Target, a cyclic nucleotide-binding domain-containing protein from Rotaria sp. Silwood1 (possibly a single domain of it): MFSPNRRSYGFRQITFNSDRYIITQEEQVNFFFIITSGQVVVSKKSSPDQEVVLKILGEGDYFGALPIFFNIPSHVALKARDQVTCMMMDRQTFQGMVAPEIKSIERITQAYYEFIHSVEK

Starting binder, a 116-residue nanobody (VHH): EVQLVESGGGQVETGGSLRLSCQASGSVFLIWRMAWFRQRPGKEREFVATILVVNDSATYGSSVKGRFTISRDNAKSTVYLQMNSLKPEDTAVYYCYARLIFGRSWGQGTQVTVSS

Predicted complex (target, then binder):
């Protein structure tokens, strides 16, 4: 069985206005998000004066997974570029969804490593 | 890990129809997007259709829109590509593709040949 219907599996819809921070850098991440409409800017601030845009996420992309899985703060900021609609899942439900996948631990570690390398440019 | 196995390819005459299947196994709960790509002889792999699991939103490449339909059977962990009004230019190896929360997977492909 593919993923359950995401609404029936603890997803709810949420909309963010343009320029709203969805996740602030170094914030504890309490939700997993899948973008259904709009674009999200991923950025990293290395100093008060220096913020670098790392990528733009769009419909079908997700964010928030790695910080929840590793129980760490977000290394990046996520900001709505326009009006963004997401399906949102709380931390505990997300952890339950991914917990059965022992081999996924290795894949998740590799994805985290690749994400870190992509943001170091 | 996710393994993808395509089936349903074969030879069909112009104007005919085929239905491709892609069965996923392994960590299928992590799949949030499925897609079909194809590689025509001498060409690069190109996008055909995609379906977003969270809301079943489907998007199609311009050359197949109106003729092809992507769908899924959640209970069987299977994605389908219904191909109607087939043309010789649709001759290709068709690949199933899955995006996981952490990673991606490709099938090995199934040949579709549309004869004049």
């Amino acid at each position: 069985m593919f993923s359950p219907n995401r609404r029936s599996y603890g997803f709810r819809q949420i909309t963010f206005n343009s320029d709203r921070y969805i996740i602030t850098q170094e914030e504890q991440v309490n939700f997993f998000f899948i973008i259904t409409s709009g674009q999200v800017v991923v950025s990293k601030k290395s100093s008060p004066d220096q913020e670098v845009v790392l990528k733009i996420l769009g419909e079908g992309d997700y964010f928030g997974a790695l910080p929840i899985f590793f129980n760490i703060p977000s290394h990046v900021a996520l900001k709505a570029r326009d009006q963004v609609t997401c399906m949102m899942m709380d931390r505990q439900t997300f952890q339950g969804m991914v917990a059965p996948e022992i081999k996924s631990i290795e894949r998740i570690t590799q994805a985290y490593y690749e994400f870190i390398h992509s943001v170091e440019k | 890990e996710v393994q993808l196995v395509e089936s349903g390819g074969g030879q069909v005459e112009t104007g005919g129809s085929l239905r491709l299947s892609c069965q996923a196994s392994g960590s299928v709960f992590l799949i949030w997007r499925m897609a079909w790509f194809r590689q025509r002889p001498g060409k690069e792999r190109e996008f055909v259709a995609t379906i977003l699991v969270v809301n079943d939103s489907a998007t199609y490449g311009s050359s197949v829109k109106g003729r092809f339909t992507i769908s899924r059977d959640n209970a069987k962990s299977t994605v389908y590509l219904q191909m109607n009004s087939l043309k010789p230019e649709d001759t290709a190896v068709y690949y199933c593709y899955a995006r996981l929360i952490f990673g991606r997977s490709w099938g090995q492909g199934t040949q579709v040949t549309v004869s004049s």

The site spans several structural elements of the target. Helices supply Ala65, Leu66, Phe69, Phe94, Met97 and Val98, and strands supply Phe32, Ile34, Ile35, Thr36, Gly60, Asp61, Tyr62 and Met87. Loops add Met1, Phe2, Ser3, Phe11, Glu59 and Glu101.

All structures here are models, so every effect on binding is a prediction and none is a measurement. Residues are numbered sequentially along each chain, without an antibody numbering scheme. Mutations are always in the binder, and each variant is built on and compared with the parent sequence, the best design up to that point. The first parent is the starting nanobody, which cannot be placed on the target with confidence.

## Variant 1

The pair p.Trp32Arg + p.Ile101Thr is predicted to destabilize the complex. It replaces an aromatic ring in CDR1 with a positive charge and makes a CDR3 side chain smaller and more polar. Losing hydrophobic surface may be the cost, but neither parent nor variant docks reliably, and the two effects cannot be separated.

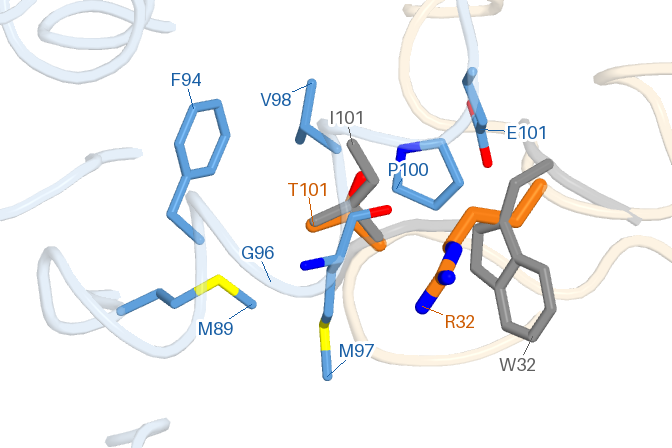
The sites of p.Trp32Arg + p.Ile101Thr near target Phe94, Met97 and Val98, with the old binder laid onto the new pose, old side chains gray, new ones orange and target residues blue. Only one of the repeated predictions is pictured each time, with dashes for its possible hydrogen bonds; the text counts only contacts that most of the models share.

## Variant 2

Combining p.Leu30Phe + p.Phe102Tyr is also predicted to destabilize the complex. CDR1 gains a bulky ring, and the ring in CDR3 gains a hydroxyl that would need a polar partner if buried. The binding geometry remains uncertain, so no contact accounts for the result.

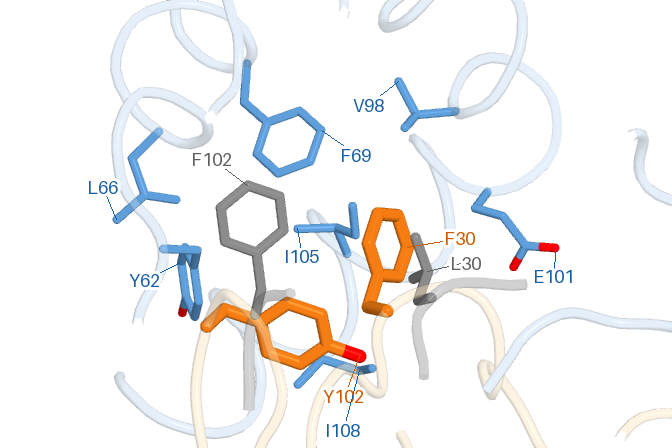
The mutations p.Leu30Phe + p.Phe102Tyr, with target Tyr62, Leu66, Phe69 and Val98.

## Variant 3

With p.Leu30Ser, predicted stability is essentially unchanged. A small polar residue does about as well as leucine at this CDR1 position, although tolerance in a binder with no settled placement says little about the interface. Leucine stays.

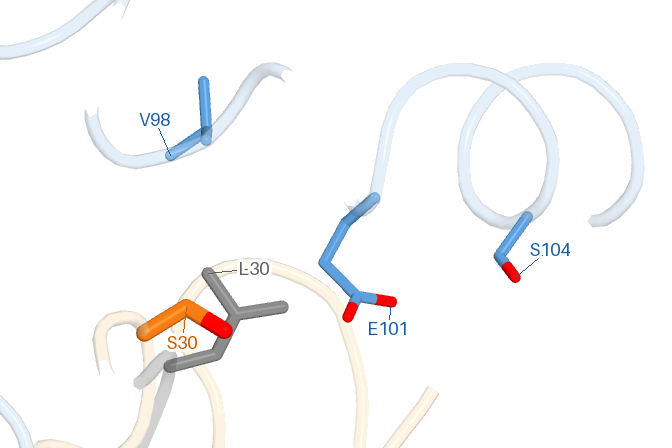
The mutation p.Leu30Ser beside target Val98, Glu101 and Ser104.

## Variant 4

The double mutation p.Leu30Val + p.Ile31Trp is predicted to be about neutral. One CDR1 side chain shrinks while its neighbor grows, and both remain hydrophobic. No dependable docking emerges, and neither mutation is kept.

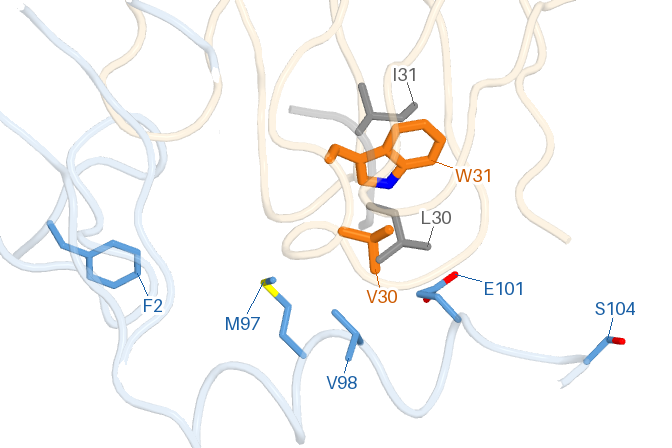
The mutations p.Leu30Val + p.Ile31Trp, with target Phe2, Met97 and Val98.

## Variant 5

Together, p.Leu52Phe + p.Ile101Leu are predicted to destabilize the complex. The first enlarges a CDR2 side chain, while the second only moves a branch point in CDR3. With both models poorly defined, there are no contacts to show which matters.

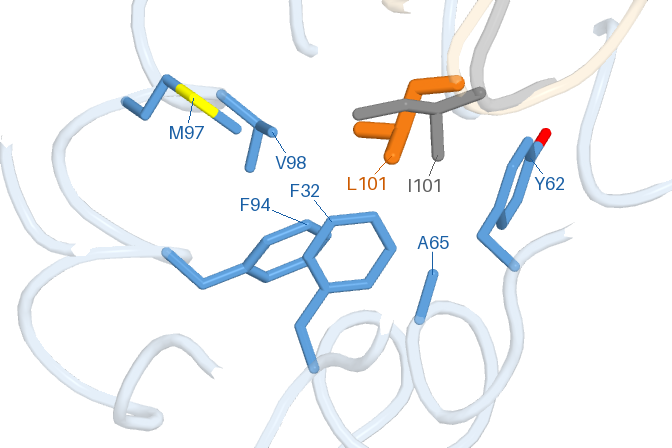
The p.Ile101Leu site among target Phe32, Tyr62, Phe94 and Met97.

## Variant 6

On its own, p.Phe102Ile is predicted to destabilize the complex. Isoleucine is still hydrophobic, so the size or flat shape of the ring may count at this CDR3 position. That inference rests on chemistry alone, since the nanobody's placement is unresolved with either residue.

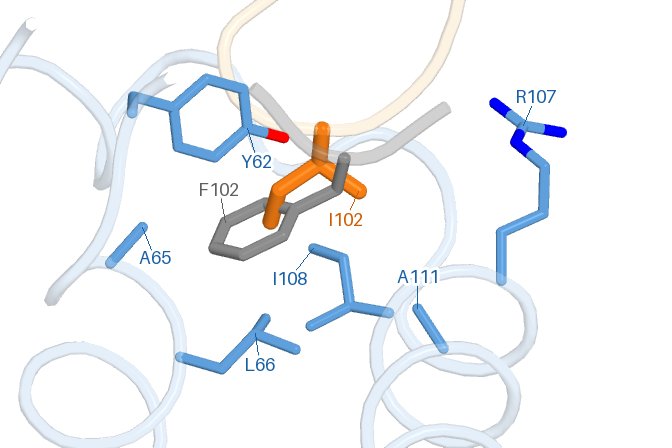
The mutation p.Phe102Ile near target Tyr62, Ala65 and Leu66.

## Variant 7

The CDR1 mutation p.Phe29His is predicted to stabilize the complex. Where the phenylalanine version has no trustworthy arrangement, this one docks with confidence. Binder His29 rests against target Met97 and forms a hydrogen bond to its backbone. Histidine keeps a flat ring for packing and adds nitrogens capable of hydrogen bonding, which plausibly helps fix the loop in one position. This variant becomes the parent sequence.

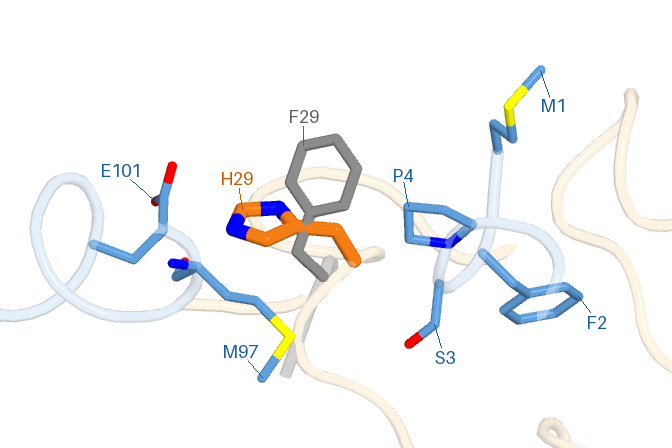
The mutation p.Phe29His, with target Met1, Phe2, Met97 and Glu101.

## Variant 8

Introduced alone into the new parent, p.Leu52Phe is predicted to destabilize the complex. Binder Leu52 in CDR2 lies against target Gly60, and with phenylalanine the model loses its well-defined docking. Glycine has no side chain, so the leucine sits close to the target backbone, where there may be too little room for a rigid ring.

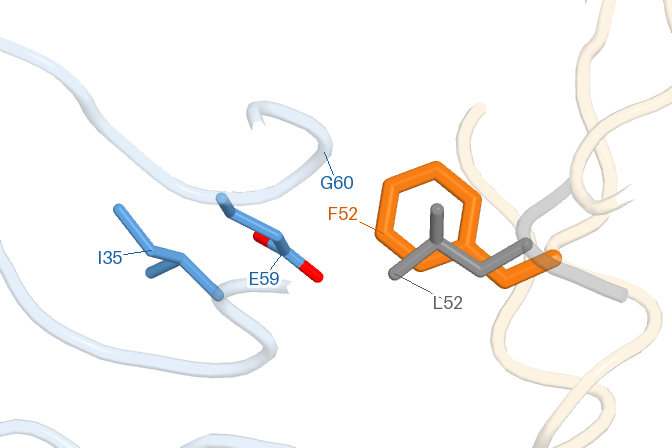
The mutation p.Leu52Phe next to target Ile35, Glu59 and Gly60.

## Variant 9

The exchange p.Trp32Tyr is predicted to stabilize the complex. In the parent, this CDR1 tryptophan contacts target Ile34, whereas tyrosine meets target Met1 and Tyr62. The smaller ring may fit better between those neighbors while still offering an aromatic face. The gain comes even though binder Arg33 loses its hydrogen bond to the backbone of target Glu59. Tyr32 is carried forward alongside His29.

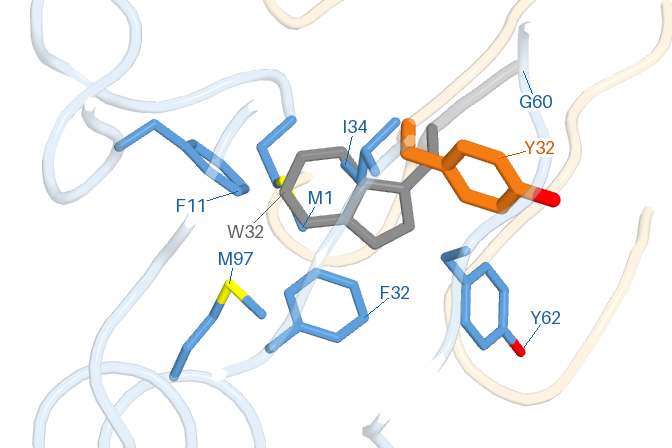
The mutation p.Trp32Tyr among target Met1, Ile34, Gly60 and Tyr62.

## Variant 10

For p.Val54His + p.Ile101Leu, the prediction is a strong destabilization of the complex. Both original residues occupy largely nonpolar surroundings: Val54 in CDR2 contacts target Phe11, Ile34 and Met87, and Ile101 in CDR3 contacts target Met1, Phe32, Tyr62 and Phe94. The variant can no longer be placed reliably.

A larger, polar histidine could disrupt the first patch, and leucine's different branching could spoil the second. Neither mutation is tested alone, so either or both may be responsible.

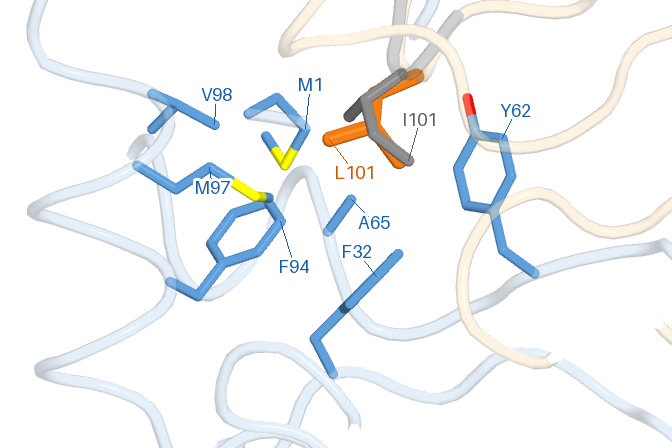
The p.Ile101Leu site, with target Met1, Phe32, Tyr62 and Phe94.

## Variant 11

The CDR2 mutation p.Ser57Lys leaves the predicted stability about where it was. Serine's hydrogen bond to target Glu59 gives way to a salt bridge and packing against the same residue. Meanwhile, binder Tyr32 and Ile101 lose contact with target Met1. The charge pairing may simply replace one polar interaction with another of similar worth, and the parent is retained.

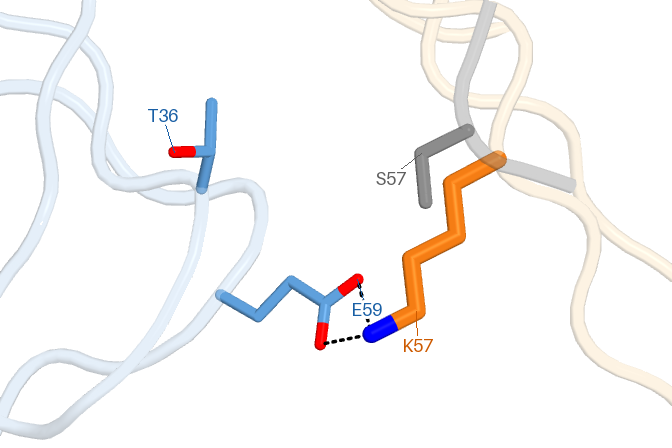
The mutation p.Ser57Lys beside target Thr36 and Glu59.

## Variant 12

In CDR3, p.Leu100Ala + p.Gly103Ser is predicted to stabilize the complex. Binder residue 100 only grazes target Tyr62, whether it is leucine or alanine. Gly103 has no consistent partner, and serine there just brushes target Arg107. Binder Leu30 also loses its packing against target Val98.

These contacts do not explain the gain. Removing bulk and replacing a flexible glycine might favor a suitable loop shape, but neither mutation can be credited individually. Both enter the parent sequence.

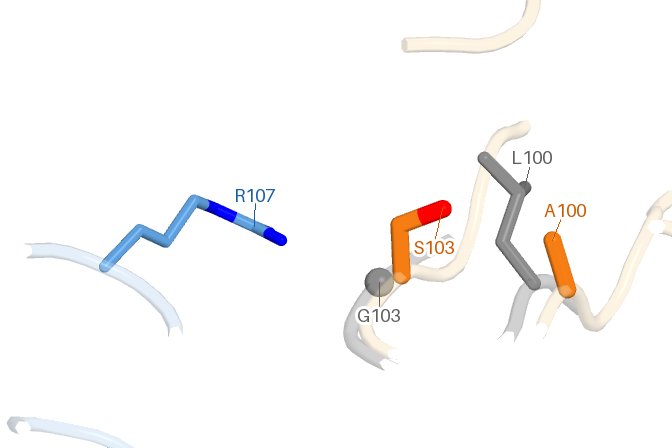
The mutations p.Leu100Ala + p.Gly103Ser, with target Arg107.

## Variant 13

Shortening a CDR1 side chain with p.Arg33Asn is predicted to stabilize the complex. In the current parent, Arg33 again forms a hydrogen bond to the backbone of target Glu59, while asparagine makes no lasting contact with the target.

The new interactions appear in CDR3. Binder Arg99 now lies against target Gly60 and bonds to its backbone, and binder Ile101 reaches target Met97. Removing a long, positive side chain may let Arg99 approach this stretch of the target, making the benefit indirect. Asn33 is kept.

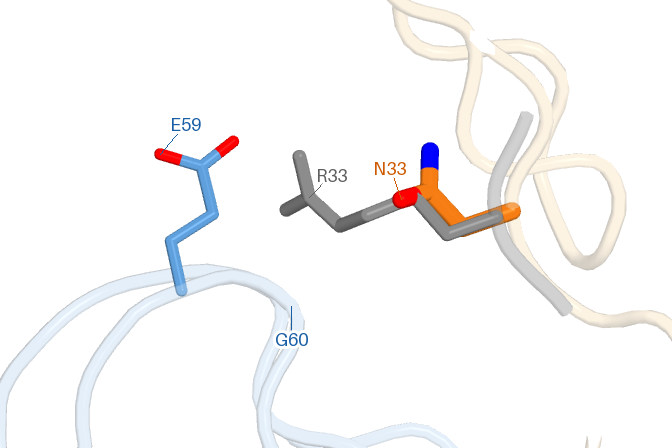
The mutation p.Arg33Asn near target Glu59 and Gly60.

## Variant 14

The substitution p.Leu52Asn is predicted to destabilize the complex. In this parent, binder Leu52 sits against target Thr36, a contact that becomes marginal with asparagine. A new hydrogen bond from framework Ser77 to the backbone of target Met1 does not make up the difference. Together with the phenylalanine result, this suggests that position 52 suits a nonpolar side chain of moderate size.

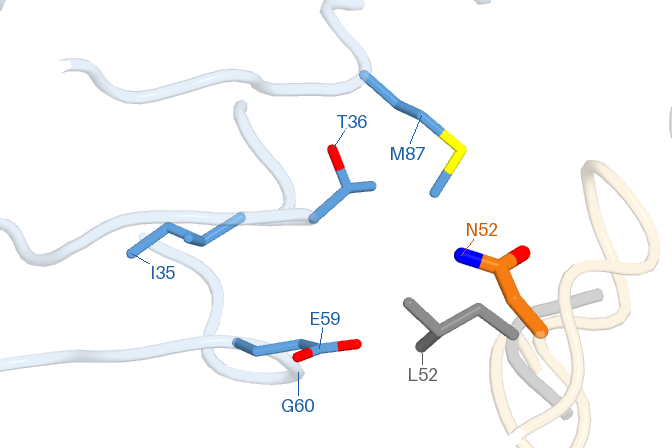
The mutation p.Leu52Asn, with target Ile35, Thr36, Glu59 and Gly60.

## Variant 15

No appreciable change in stability is predicted for p.Val28Thr. This CDR1 valine only skims target Met1 and Phe2, and the similarly shaped threonine only skims Phe2. The position appears too peripheral for the added hydroxyl to matter, and valine remains.

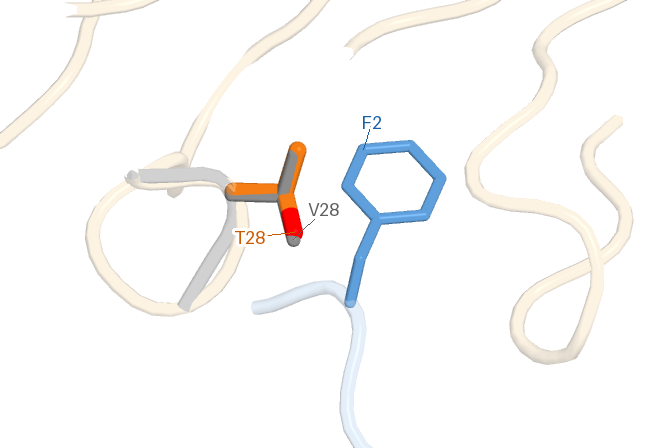
The mutation p.Val28Thr beside target Phe2.

## Variant 16

Pairing p.Val28Thr + p.Ser57Lys is predicted to be roughly neutral as well. This time binder Thr28 forms a hydrogen bond to the backbone of target Met1, as does framework Ser77. Where Ser57 has only a faint contact with target Glu59, Lys57 lies along it, forms a salt bridge and also bonds to the backbone of target Thr36. Such polar groups give up interactions with water on binding, which may cancel the benefit. The parent stands.

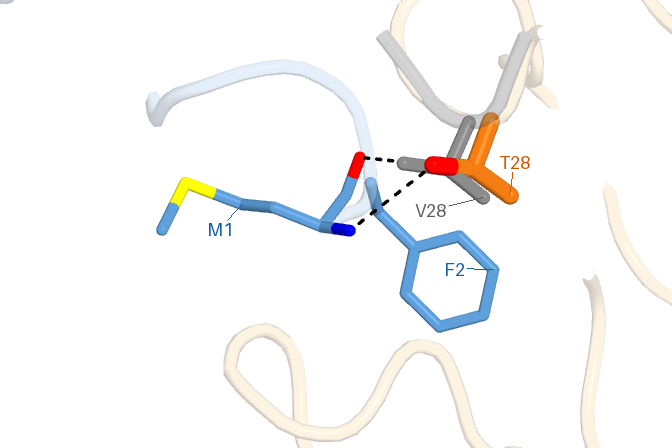
The p.Val28Thr site, with target Met1 and Phe2.

## Variant 17

Taken alone on this parent, p.Ser57Lys again has little predicted effect on stability. Lysine replaces serine's slight contact with the same packing and salt bridge at target Glu59 and the same hydrogen bond to the backbone of target Thr36. Restraining a long, flexible side chain may cost about as much as these interactions return. Serine is retained.

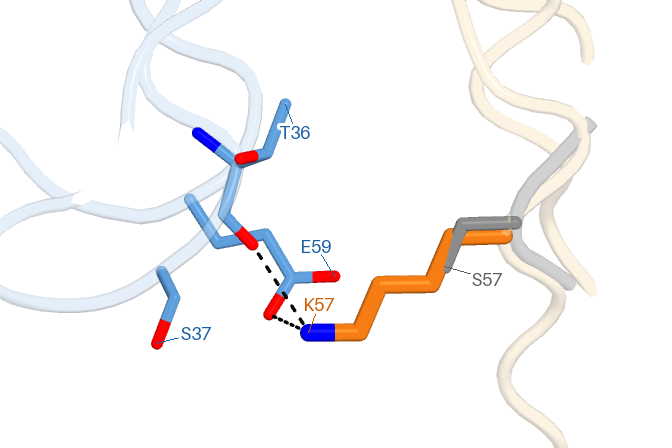
The mutation p.Ser57Lys, with target Thr36, Ser37 and Glu59.

## The resulting design

The best design overall is variant 13, which carries p.Phe29His + p.Trp32Tyr + p.Arg33Asn + p.Leu100Ala + p.Gly103Ser. It is predicted to form a far more stable complex than the starting nanobody, though its interface is modeled with only moderate confidence.

Final sequence: EVQLVESGGGQVETGGSLRLSCQASGSVHLIYNMAWFRQRPGKEREFVATILVVNDSATYGSSVKGRFTISRDNAKSTVYLQMNSLKPEDTAVYYCYARAIFSRSWGQGTQVTVSS

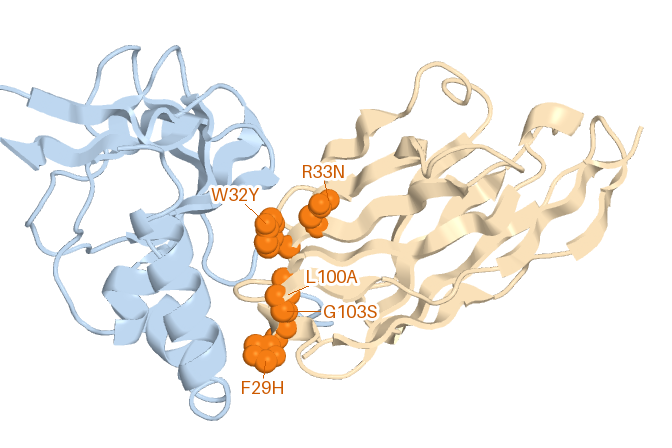
The whole final complex, with the target pale blue, the binder pale orange and the side chains that differ from the start as orange spheres.

## What the target wants

The predictions favor hydrophobic CDR3 side chains against the target's helices and neighboring strand. Binder Ile101 contacts target Phe32, Phe94 and Met97. Binder Phe102 covers target Ala65, Leu66, Phe69 and Val98, and its backbone bonds to target Tyr62. Nearby, binder Arg99 supplies a positive charge for target Asp61 and a hydrogen bond to the Gly60 backbone.

In CDR1, the models favor rings that can both pack and form hydrogen bonds. His29 engages target Met97 and pairs its backbone with that of target Met1, while Tyr32 lies against target Ile34 and Tyr62 and bonds to the Gly60 backbone. Binder Ser27 and Leu30 meet target Glu101, with Leu30 also touching Met97. Asparagine is preferred to arginine at binder position 33, as is the Ala100 and Ser103 pair in CDR3, probably for indirect reasons.

CDR2 appears to need compact aliphatic residues: Leu52 against target Thr36, Val53 against Met1, and Val54 against Phe11 and Met87. Target Phe2 is surrounded by binder Ile31 and Met34 and by framework Arg72, Asn74, Ser77 and Val79. Contacts with this end of the target deserve caution, since it could lie differently in a longer protein.

The predictions argue against phenylalanine or asparagine at binder position 52, against isoleucine at 102, and against changing Val54 and Ile101 together to histidine and leucine. Extra polar contacts from positions 28 and 57 bring no expected gain. They favor preserving the fit of the hydrophobic residues and supporting it with hydrogen bonds to the target backbone at Gly60 and Met97.